User: What is the target?

Model: It is ribosomal protein L22 like 1, from a placental mammal.

User: Here are the sequences, the binder being an antibody Fv.

Target: MAPQKDKKPKKSTWKFNLDFTHPIEDGIFDSGNFEQFLREKVKVNGKTGNLGNVVHIECFKNKITVVSEKQFSKRYLKYLTKKYLKKNNLRDWLRVVASDKETYELRYFQISQDEDGSESED

Starting binder: VH: QVQLVQSGAEVKKPGSSVKVSCKASGGTILVPSLSWVRQAPGQGLEWMGWIAPILGKTNYAQKFQGRVIITADESSNTAYMELNSLKSEDTAVYYCAKKTYYYDRDSGKEIDRELAIWGQGTMVTVSS VL: DIVLTQTPLSLPVSLGDQASISCRSSQSLLDSDGVNKLHWYLQKPGQSPKLLIYKASNRVSGVPDRFSGSGSGTDFTLKISRVEAEDLGVYFCSQSLEAPTYTFGAGTKLELK

Backbone model:
């Protein structure tokens, strides 16, 4: 919903989830470092480093939730996540994949199906 | 398909060290993480520790903390487990093992299958 | 520290018998994602362990349907409806709730009477 065009009383809040469970548990992805990267790189009013009370980033277990009081796109999170993967040389192994309308996860790029599908499955 | 091939059997004296290798083929040693598990003769399986080579992270079972060193070498596609200050109770077969993943088309999610790939094992005998 | 207790430690059978192996955990293995992080391995004599069942009840492809896993929380069971000679060996349960850390049960030896 566009924040300024609602005809009914609603929260103007955008919430997206980053479920990075497997790479974090495998020790390939540093959630703390990524959270800091997001805090430094997310732009509010065209400026980085100023989340204030507009963008809230929560980390719980292997999930990161981004809640914004201003219009904030899922694609922008994908862009930032891909930028992080490139900076940290993780693009050979991880892809950013939408798992549902509000959630991204990281999927293993080169290993996900090869091991079991060739010997044990049809 | 990833295969893990380990170094040959070793006979060691108490107080010495052993370094067992685990070479990957058909895939990379770097991802996902790799575990070492041992089995004393006639006994069960004991997880020793784990390495995540990309971030250089290791995690060791408390029993082995201070005695075990797990490393990986990207150029040789090989992981290593070094166990120091060997005792007779360290006589065991030592295995390397890796997790596998598959993509579940029905759920659209990547599903992990735990330690599904195992090396053939390396017998280490510690005797006076 | 999660402790896995298997019973029995030895299970003598005749071919064609049903077999049932229990694994009890000192803590619930039901993770926050609703998945039980309990797994079953078979180790045949002279071989490396092989994963049979992951996440309590999911058979690895190629594992015969005579194998079934069940249970939740702290109590888990592996059943073999009709034991065949190729099923003999030692069965281990394992937990991955505290990944990357794993623990294993002491094992259950399935052997002929």
């Amino acid at each position: 919903m566009a924040p300024q065009k609602d005809k009914k009383p609603k929260k103007s809040t955008w919430k997206f989830n980053l479920d990075f469970t497997h790479p974090i548990e495998d020790g390939i992805f540093d959630s703390g470092n990524f959270e800091q990267f997001l805090r430094e790189k997310v732009k509010v009013n065209g400026k980085t480093g100023n989340l204030g009370n507009v963008v809230h980033i929560e980390c719980f277990k292997n999930k990161i939730t981004v809640v914004s009081e201003k219009q904030f796109s899922k694609r922008y999170l994908k862009y930032l996540t891909k930028k992080y993967l490139k900076k940290n040389n993780l693009r050979d192994w991880l892809r950013v994949v939408a798992s549902d309308k509000e959630t991204y996860e990281l999927r293993y790029f080169q290993i996900s199906q090869d091991e079991d599908g060739s010997e044990s499955e049809d | 398909q990833v295969q893990l091939v380990q170094s040959g059997a070793e006979v060691k004296k108490p107080g010495s060290s052993v370094k067992v290798s685990c070479k990957a083929s058909g895939g990379t040693i770097l991802v996902p993480s790799l575990s070492w598990v041992r089995q004393a003769p006639g006994q069960g399986l004991e997880w020793m520790g784990w390495i995540a080579p990309i971030l250089g992270k290791t995690n060791y079972a408390q029993k082995f903390q201070g005695r075990v060193i797990i490393t990986a070498d990207e150029s040789s596609n090989t992981a290593y487990m070094e166990l120091n200050s060997l005792k007779s109770e360290d006589t065991a077969v030592y295995y390397c093992a890796k997790k596998t993943y598959y993509y579940d088309r029905d759920s659209g999610k990547e599903i992990d299958r735990e330690l599904a790939i195992w090396g053939q094992g390396t017998m280490v005998t510690v005797s006076s | 520290d999660i402790v896995l207790t298997q019973t029995p430690l030895s299970l003598p059978v005749s071919l064609g018998d049903q077999a049932s192996i229990s694994c009890r955990s000192s803590q619930s293995l039901l993770d926050s994602d609703g998945v039980n992080k309990l797994h079953w391995y078979l180790q045949k004599p002279g071989q490396s362990p092989k994963l049979l069942i992951y996440k309590a009840s999911n058979r690895v492809s190629g594992v015969p349907d005579r194998f079934s896993g069940s249970g939740s929380g702290t109590d888990f069971t592996l059943k073999i409806s009709r034991v065949e000679a190729e099923d003999l060996g030692v069965y281990f349960c394992s937990q991955s709730l505290e990944a990357p850390t794993y623990t294993f049960g002491a094992g259950t030896k399935l052997e002929l009477k």

Where is the site?

Model: It spans the target's helix and loop from His22 to Ile28, Trp93, a strand carrying Arg107 and Tyr108, and the loop beyond. Binder residues take H: or L: for heavy or light chain, target residues have no prefix, and numbering runs sequentially along each chain. All structures and outcomes here are computed predictions, not measurements. Each mutant is built on and compared with the incumbent, the best design so far.

User: Is H:T28R + L:S61R bad news for binding?

Model: Yes, predicted binding suffers. H:Thr28 only grazes Trp93 and L:Ser61 has no steady contact. The mutant cannot be placed confidently, so contacts offer no explanation. The starting design stays.

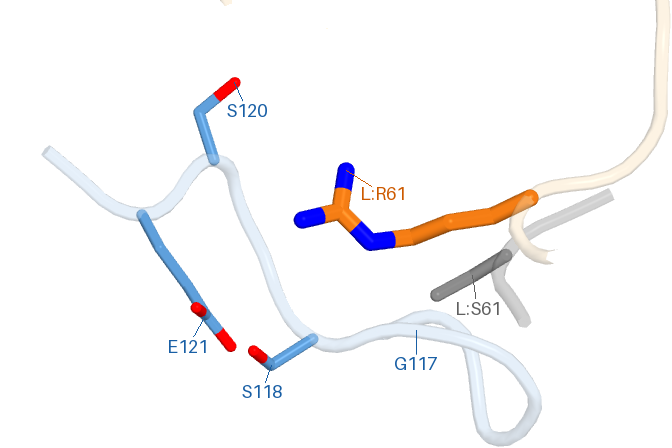
L:S61R near target Gly117, Ser118, Ser120 and Glu121, with the old side chain gray, the new one orange and target residues blue. Dashes in these pictures mark polar contacts in a single prediction; some don't hold up in repeat predictions, and the text doesn't count them.

User: Should I worry that H:P32F + L:A99L might wreck binding?

Model: Yes, binding is predicted to worsen. H:Pro32 rests on Ile111 and L:Ala99 brushes Glu25. No reliable pose emerges with the larger side chains, perhaps for lack of room, and both are dropped.

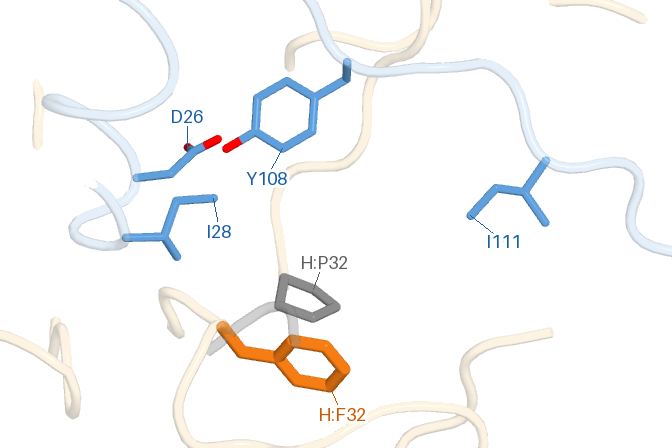
H:P32F with target Asp26, Ile28, Tyr108 and Ile111.

User: Is it true that H:V31D + H:Y103D + L:S32G leaves binding unaffected?

Model: No, modelled binding drops. In the incumbent, H:Val31 packs against Ile28 and Trp93, H:Tyr103 against Arg107, and L:Ser32 hydrogen-bonds to Lys61. The mutant's pose is uncertain. Aspartate may suit that greasy Ile28–Trp93 patch poorly, but no change is isolated.

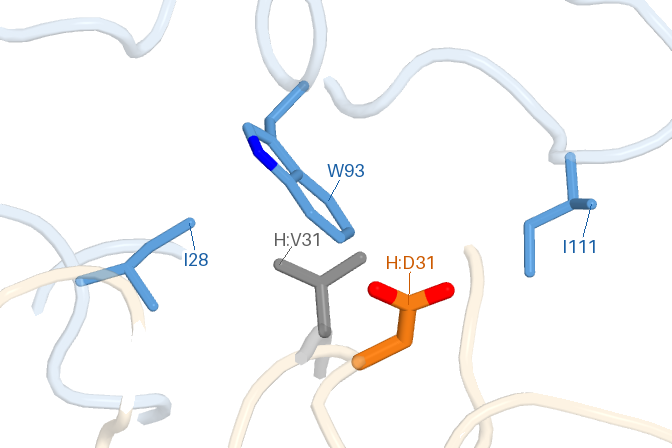
H:V31D with target Ile28, Trp93 and Ile111.

User: In which direction does H:P32R + H:L55F + L:A99W push binding?

Model: Downward, by prediction. Bulkier residues replace H:Pro32 on Ile111, L:Ala99 near Glu25, and H:Leu55, which lies along Gly27 to Asp30. Crowding is plausible, but there is no trustworthy pose to check. The starting design remains.

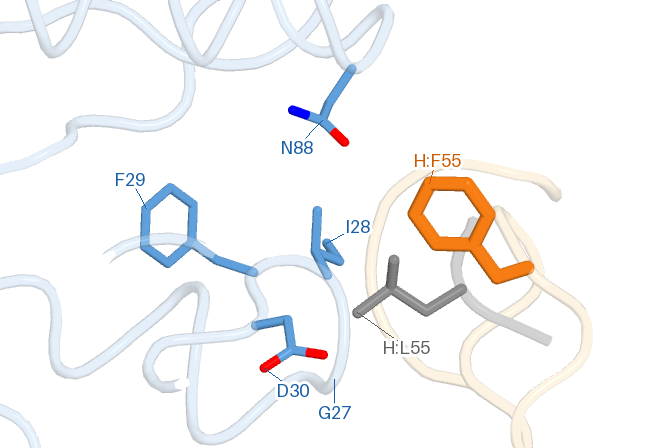
H:L55F laid onto the earlier pose, with target Gly27, Ile28, Phe29, Asp30 and Asn88.

User: Does H:E110Y + L:A99P + L:P100F spell trouble for binding?

Model: No, predicted binding rises. H:Tyr110 keeps the glutamate's packing on His22 and Arg107 and its hydrogen bond to Tyr108's backbone, loses the one to Ser112, and adds a backbone bond with His22. L:Phe100 covers Glu25 and Gly27, where proline made no steady contact, while L:Pro99 lets go of Glu25. The pose shifts, bringing H:Lys99 and H:Tyr101 snugly against Asp26 and taking H:Tyr101 off Ile111. The new rings may both help. All three changes enter the incumbent.

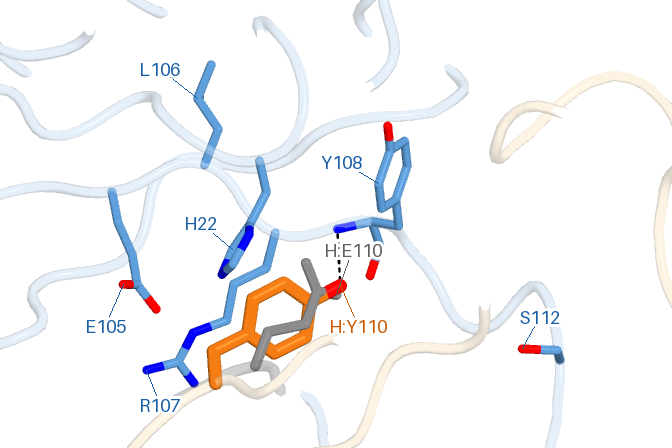
H:E110Y with target His22, Glu105, Leu106, Arg107, Tyr108 and Ser112.

User: Am I right to fear H:Y101T + L:K37R + L:F100L?

Model: Yes, binding is expected to weaken, and the pose becomes unreliable. L:Lys37 has no steady contact to lose, but H:Tyr101 packs on His22, Asp26 and Tyr108 and hydrogen-bonds to Asp26, and L:Phe100 covers Glu25 and Gly27. The smaller replacements probably cannot fill those spaces. None is kept.

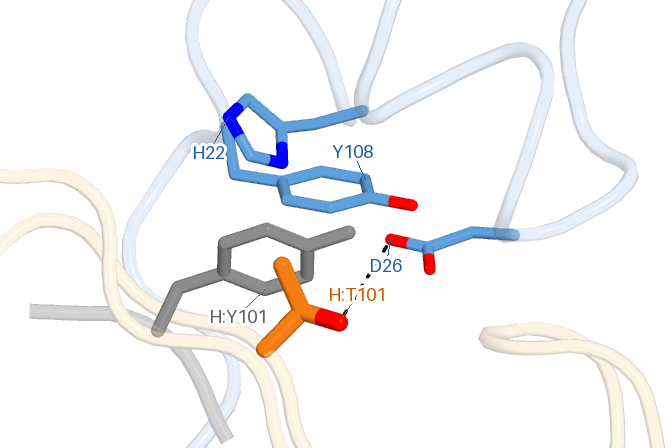
H:Y101T with target His22, Asp26 and Tyr108.

User: Would H:L55K leave binding as it is?

Model: No, predicted binding rises sharply. Leucine touches Gly27 and Ile28, and lysine only Ile28, so contacts do not explain the gain. A positive charge may suit this acidic stretch of the target, although no new salt bridge appears. This becomes the incumbent.

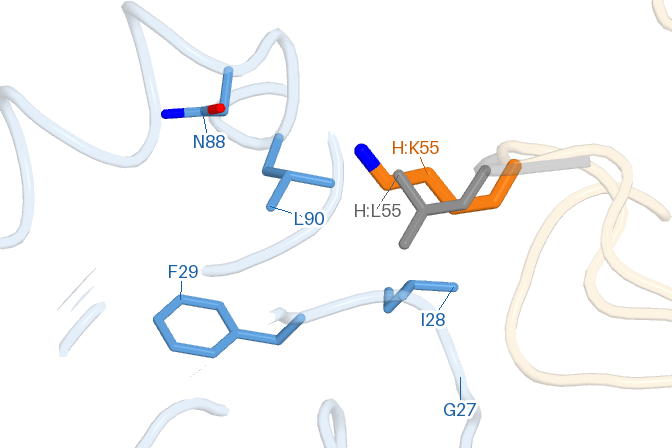
H:L55K with target Gly27, Ile28, Phe29, Asn88 and Leu90.

User: Which way does H:G26Y + H:L30I + H:Y110H move binding?

Model: Steeply downward in the model. H:Ile30 stays on Trp93 and H:Tyr26 newly skims Ser112, but H:His110 loses tyrosine's hydrogen bonds and only brushes His22 and Arg107. The pose shifts, taking H:Tyr103 off Arg107. The loosened grip at H:110 is a likely cause, though not isolated. The incumbent stands.

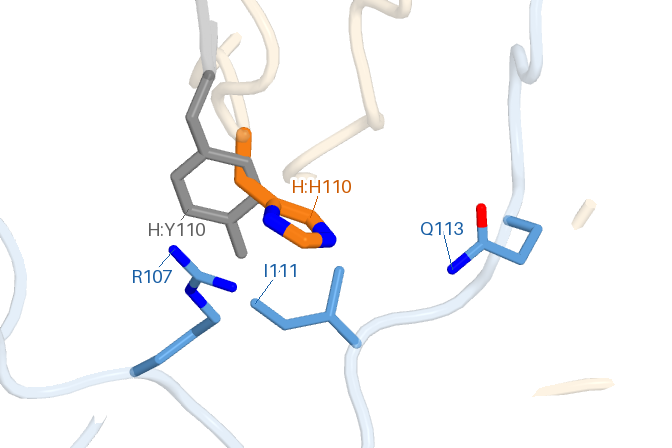
H:Y110H, the old binder laid onto the new pose, with target Arg107, Ile111 and Gln113.

User: Is H:S33T bad for binding?

Model: No, the prediction is about neutral. Threonine's extra methyl turns a glancing touch on Asp26 into packing, apparently to little benefit. Serine stays.

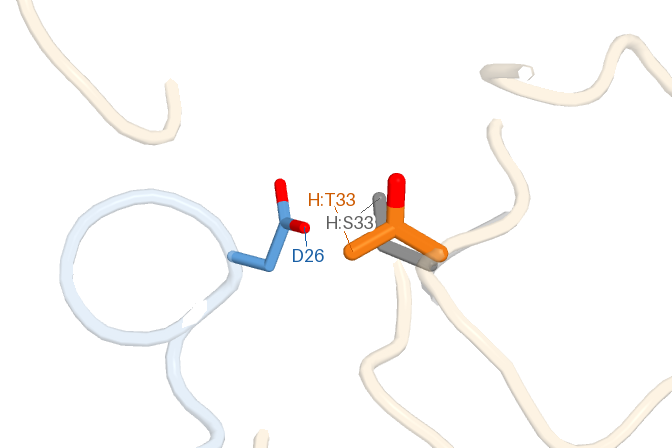
H:S33T with target Asp26.

User: Should I be worried about H:I54L + H:Y103T?

Model: No, it is predicted to enhance binding. H:Leu54 sits on Ile28 and Trp93, as isoleucine does. H:Thr103 swaps tyrosine's packing on Arg107 for a hydrogen bond, and H:Gly108 gains a backbone bond to that arginine. A small polar residue may let the loop settle closer, though the changes are not tested apart. Both carry forward.

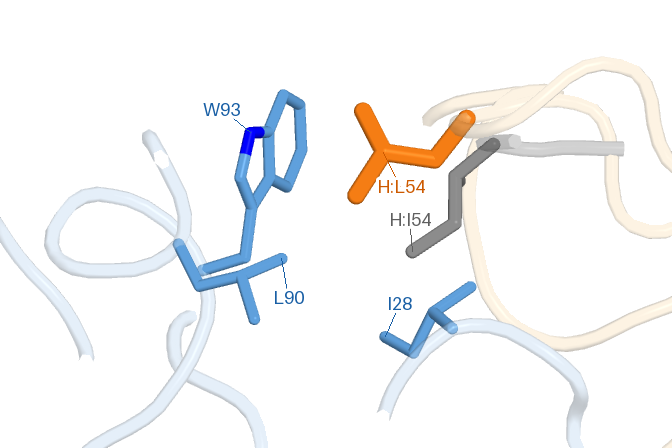
H:I54L with target Ile28, Leu90 and Trp93.

User: Is binding indifferent to H:D106M?

Model: Yes, essentially, as computed. Aspartate hardly reaches Asp116 and methionine makes no steady contact, suggesting a peripheral position. The incumbent is unchanged.

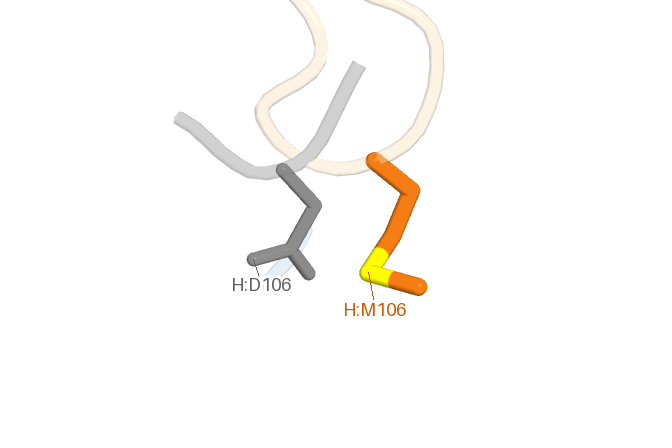
H:D106M, with no target residue close enough to draw.

User: Where does H:S33R + H:Y101F + H:Y102M send binding?

Model: Far downward, by prediction. H:Arg33 gains a salt bridge to Asp26 and a hydrogen bond to Glu25's backbone. However, H:Phe101 lacks tyrosine's hydroxyl and loses Asp26, while H:102 moves from Gln113 to Asp116. H:Trp50 and H:Ala52 leave Gly27, and H:Gly108 loses its bond to Arg107. The new bridge apparently cannot offset these losses, so the mutant is dropped.

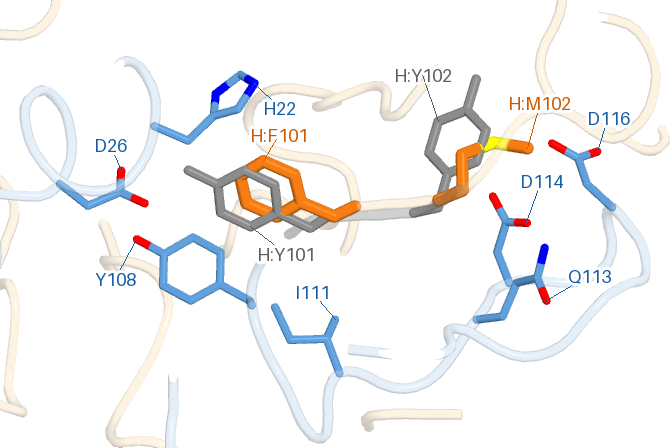
H:Y101F + H:Y102M with target His22, Asp26, Tyr108, Ile111, Gln113, Asp114 and Asp116.

User: Does H:Y110E hurt binding?

Model: Yes, modelled binding falls. Glutamate still touches His22 and Arg107 and bonds to Tyr108's backbone, but a different hydrogen bond replaces the backbone one with His22, and H:Pro32 loses Tyr108. This lone reversal supports tyrosine, which perhaps seats the loop better and is retained.

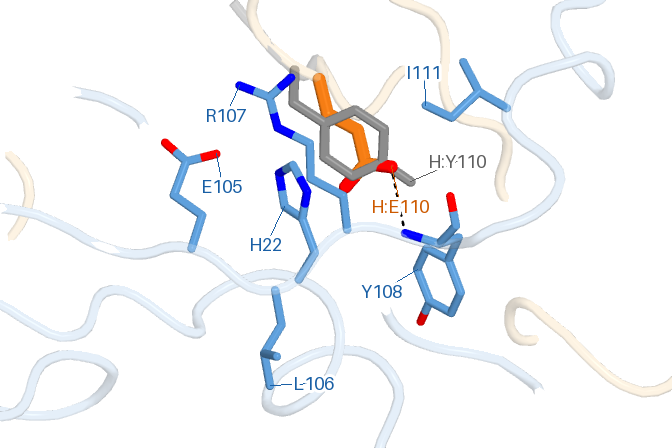
H:Y110E with target His22, Glu105, Leu106, Arg107, Tyr108 and Ile111.

User: Is there reason to fear H:W50E + L:S32Q?

Model: Yes, predicted binding is far worse, with no dependable pose. L:Ser32 merely grazes Lys61, whereas H:Trp50 lies over Asp26 and Gly27. Trading that ring for a negative charge beside Asp26 is the likelier culprit. Neither change survives.

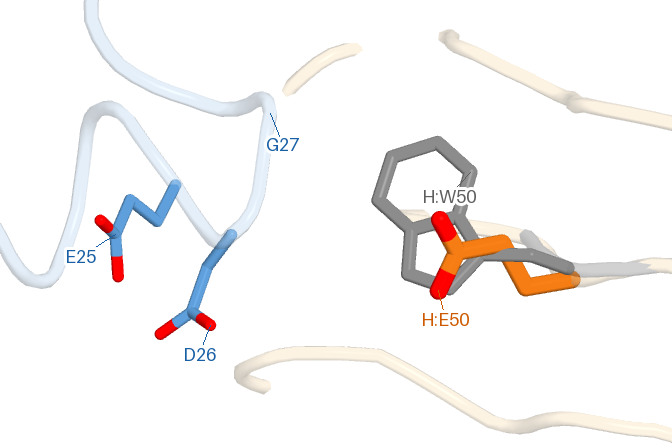
H:W50E laid onto the earlier pose, with target Glu25, Asp26 and Gly27.

User: Does L:K37N leave binding alone?

Model: Yes, predicted binding stays about level. Asparagine gives up lysine's faint contact with Glu25. Elsewhere, L:Asp33 gains a salt bridge to Lys63, and H:Asp112 and L:Asp31 no longer crowd the like-charged Glu25, without clear benefit. Lysine stays.

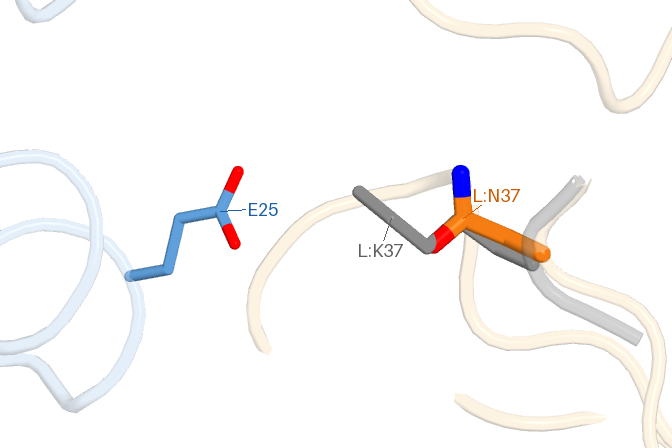
L:K37N with target Glu25.

User: Which design is best overall?

Model: The one carrying H:I54L + H:L55K + H:Y103T + H:E110Y + L:A99P + L:P100F. It is predicted to bind far better than the start, with a confidently modelled interface.

Final binder: VH: QVQLVQSGAEVKKPGSSVKVSCKASGGTILVPSLSWVRQAPGQGLEWMGWIAPLKGKTNYAQKFQGRVIITADESSNTAYMELNSLKSEDTAVYYCAKKTYYTDRDSGKYIDRELAIWGQGTMVTVSS VL: DIVLTQTPLSLPVSLGDQASISCRSSQSLLDSDGVNKLHWYLQKPGQSPKLLIYKASNRVSGVPDRFSGSGSGTDFTLKISRVEAEDLGVYFCSQSLEPFTYTFGAGTKLELK

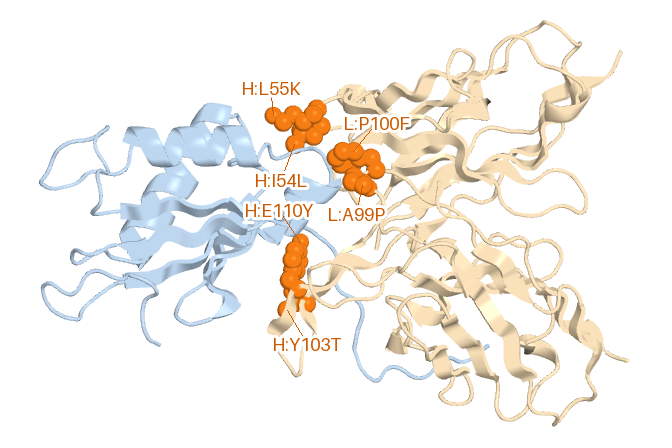
The whole final complex, target pale blue and binder pale orange, with side chains that differ from the start as orange spheres.

User: What does this target want from a binder?

Model: The predictions favor meeting Asp26 with a positive charge at H:Lys99 and a hydroxyl-bearing ring at H:Tyr101, while aromatic H:Trp50 and L:Phe100 cover Glu25 to Gly27. Ile28 and Trp93 take aliphatic side chains at H:30, H:31 and H:54. His22, Arg107 and Tyr108 suit H:Tyr110, with a small hydrogen-bonding residue at H:103. Single changes directly support only H:Lys55 and H:Tyr110.

The predictions discourage glutamate at H:110 and, on the weaker evidence of combined changes, acids at H:31 or H:50, bulk at H:32, and giving up tyrosine at H:101. Extra contacts alone do not assure better predicted binding.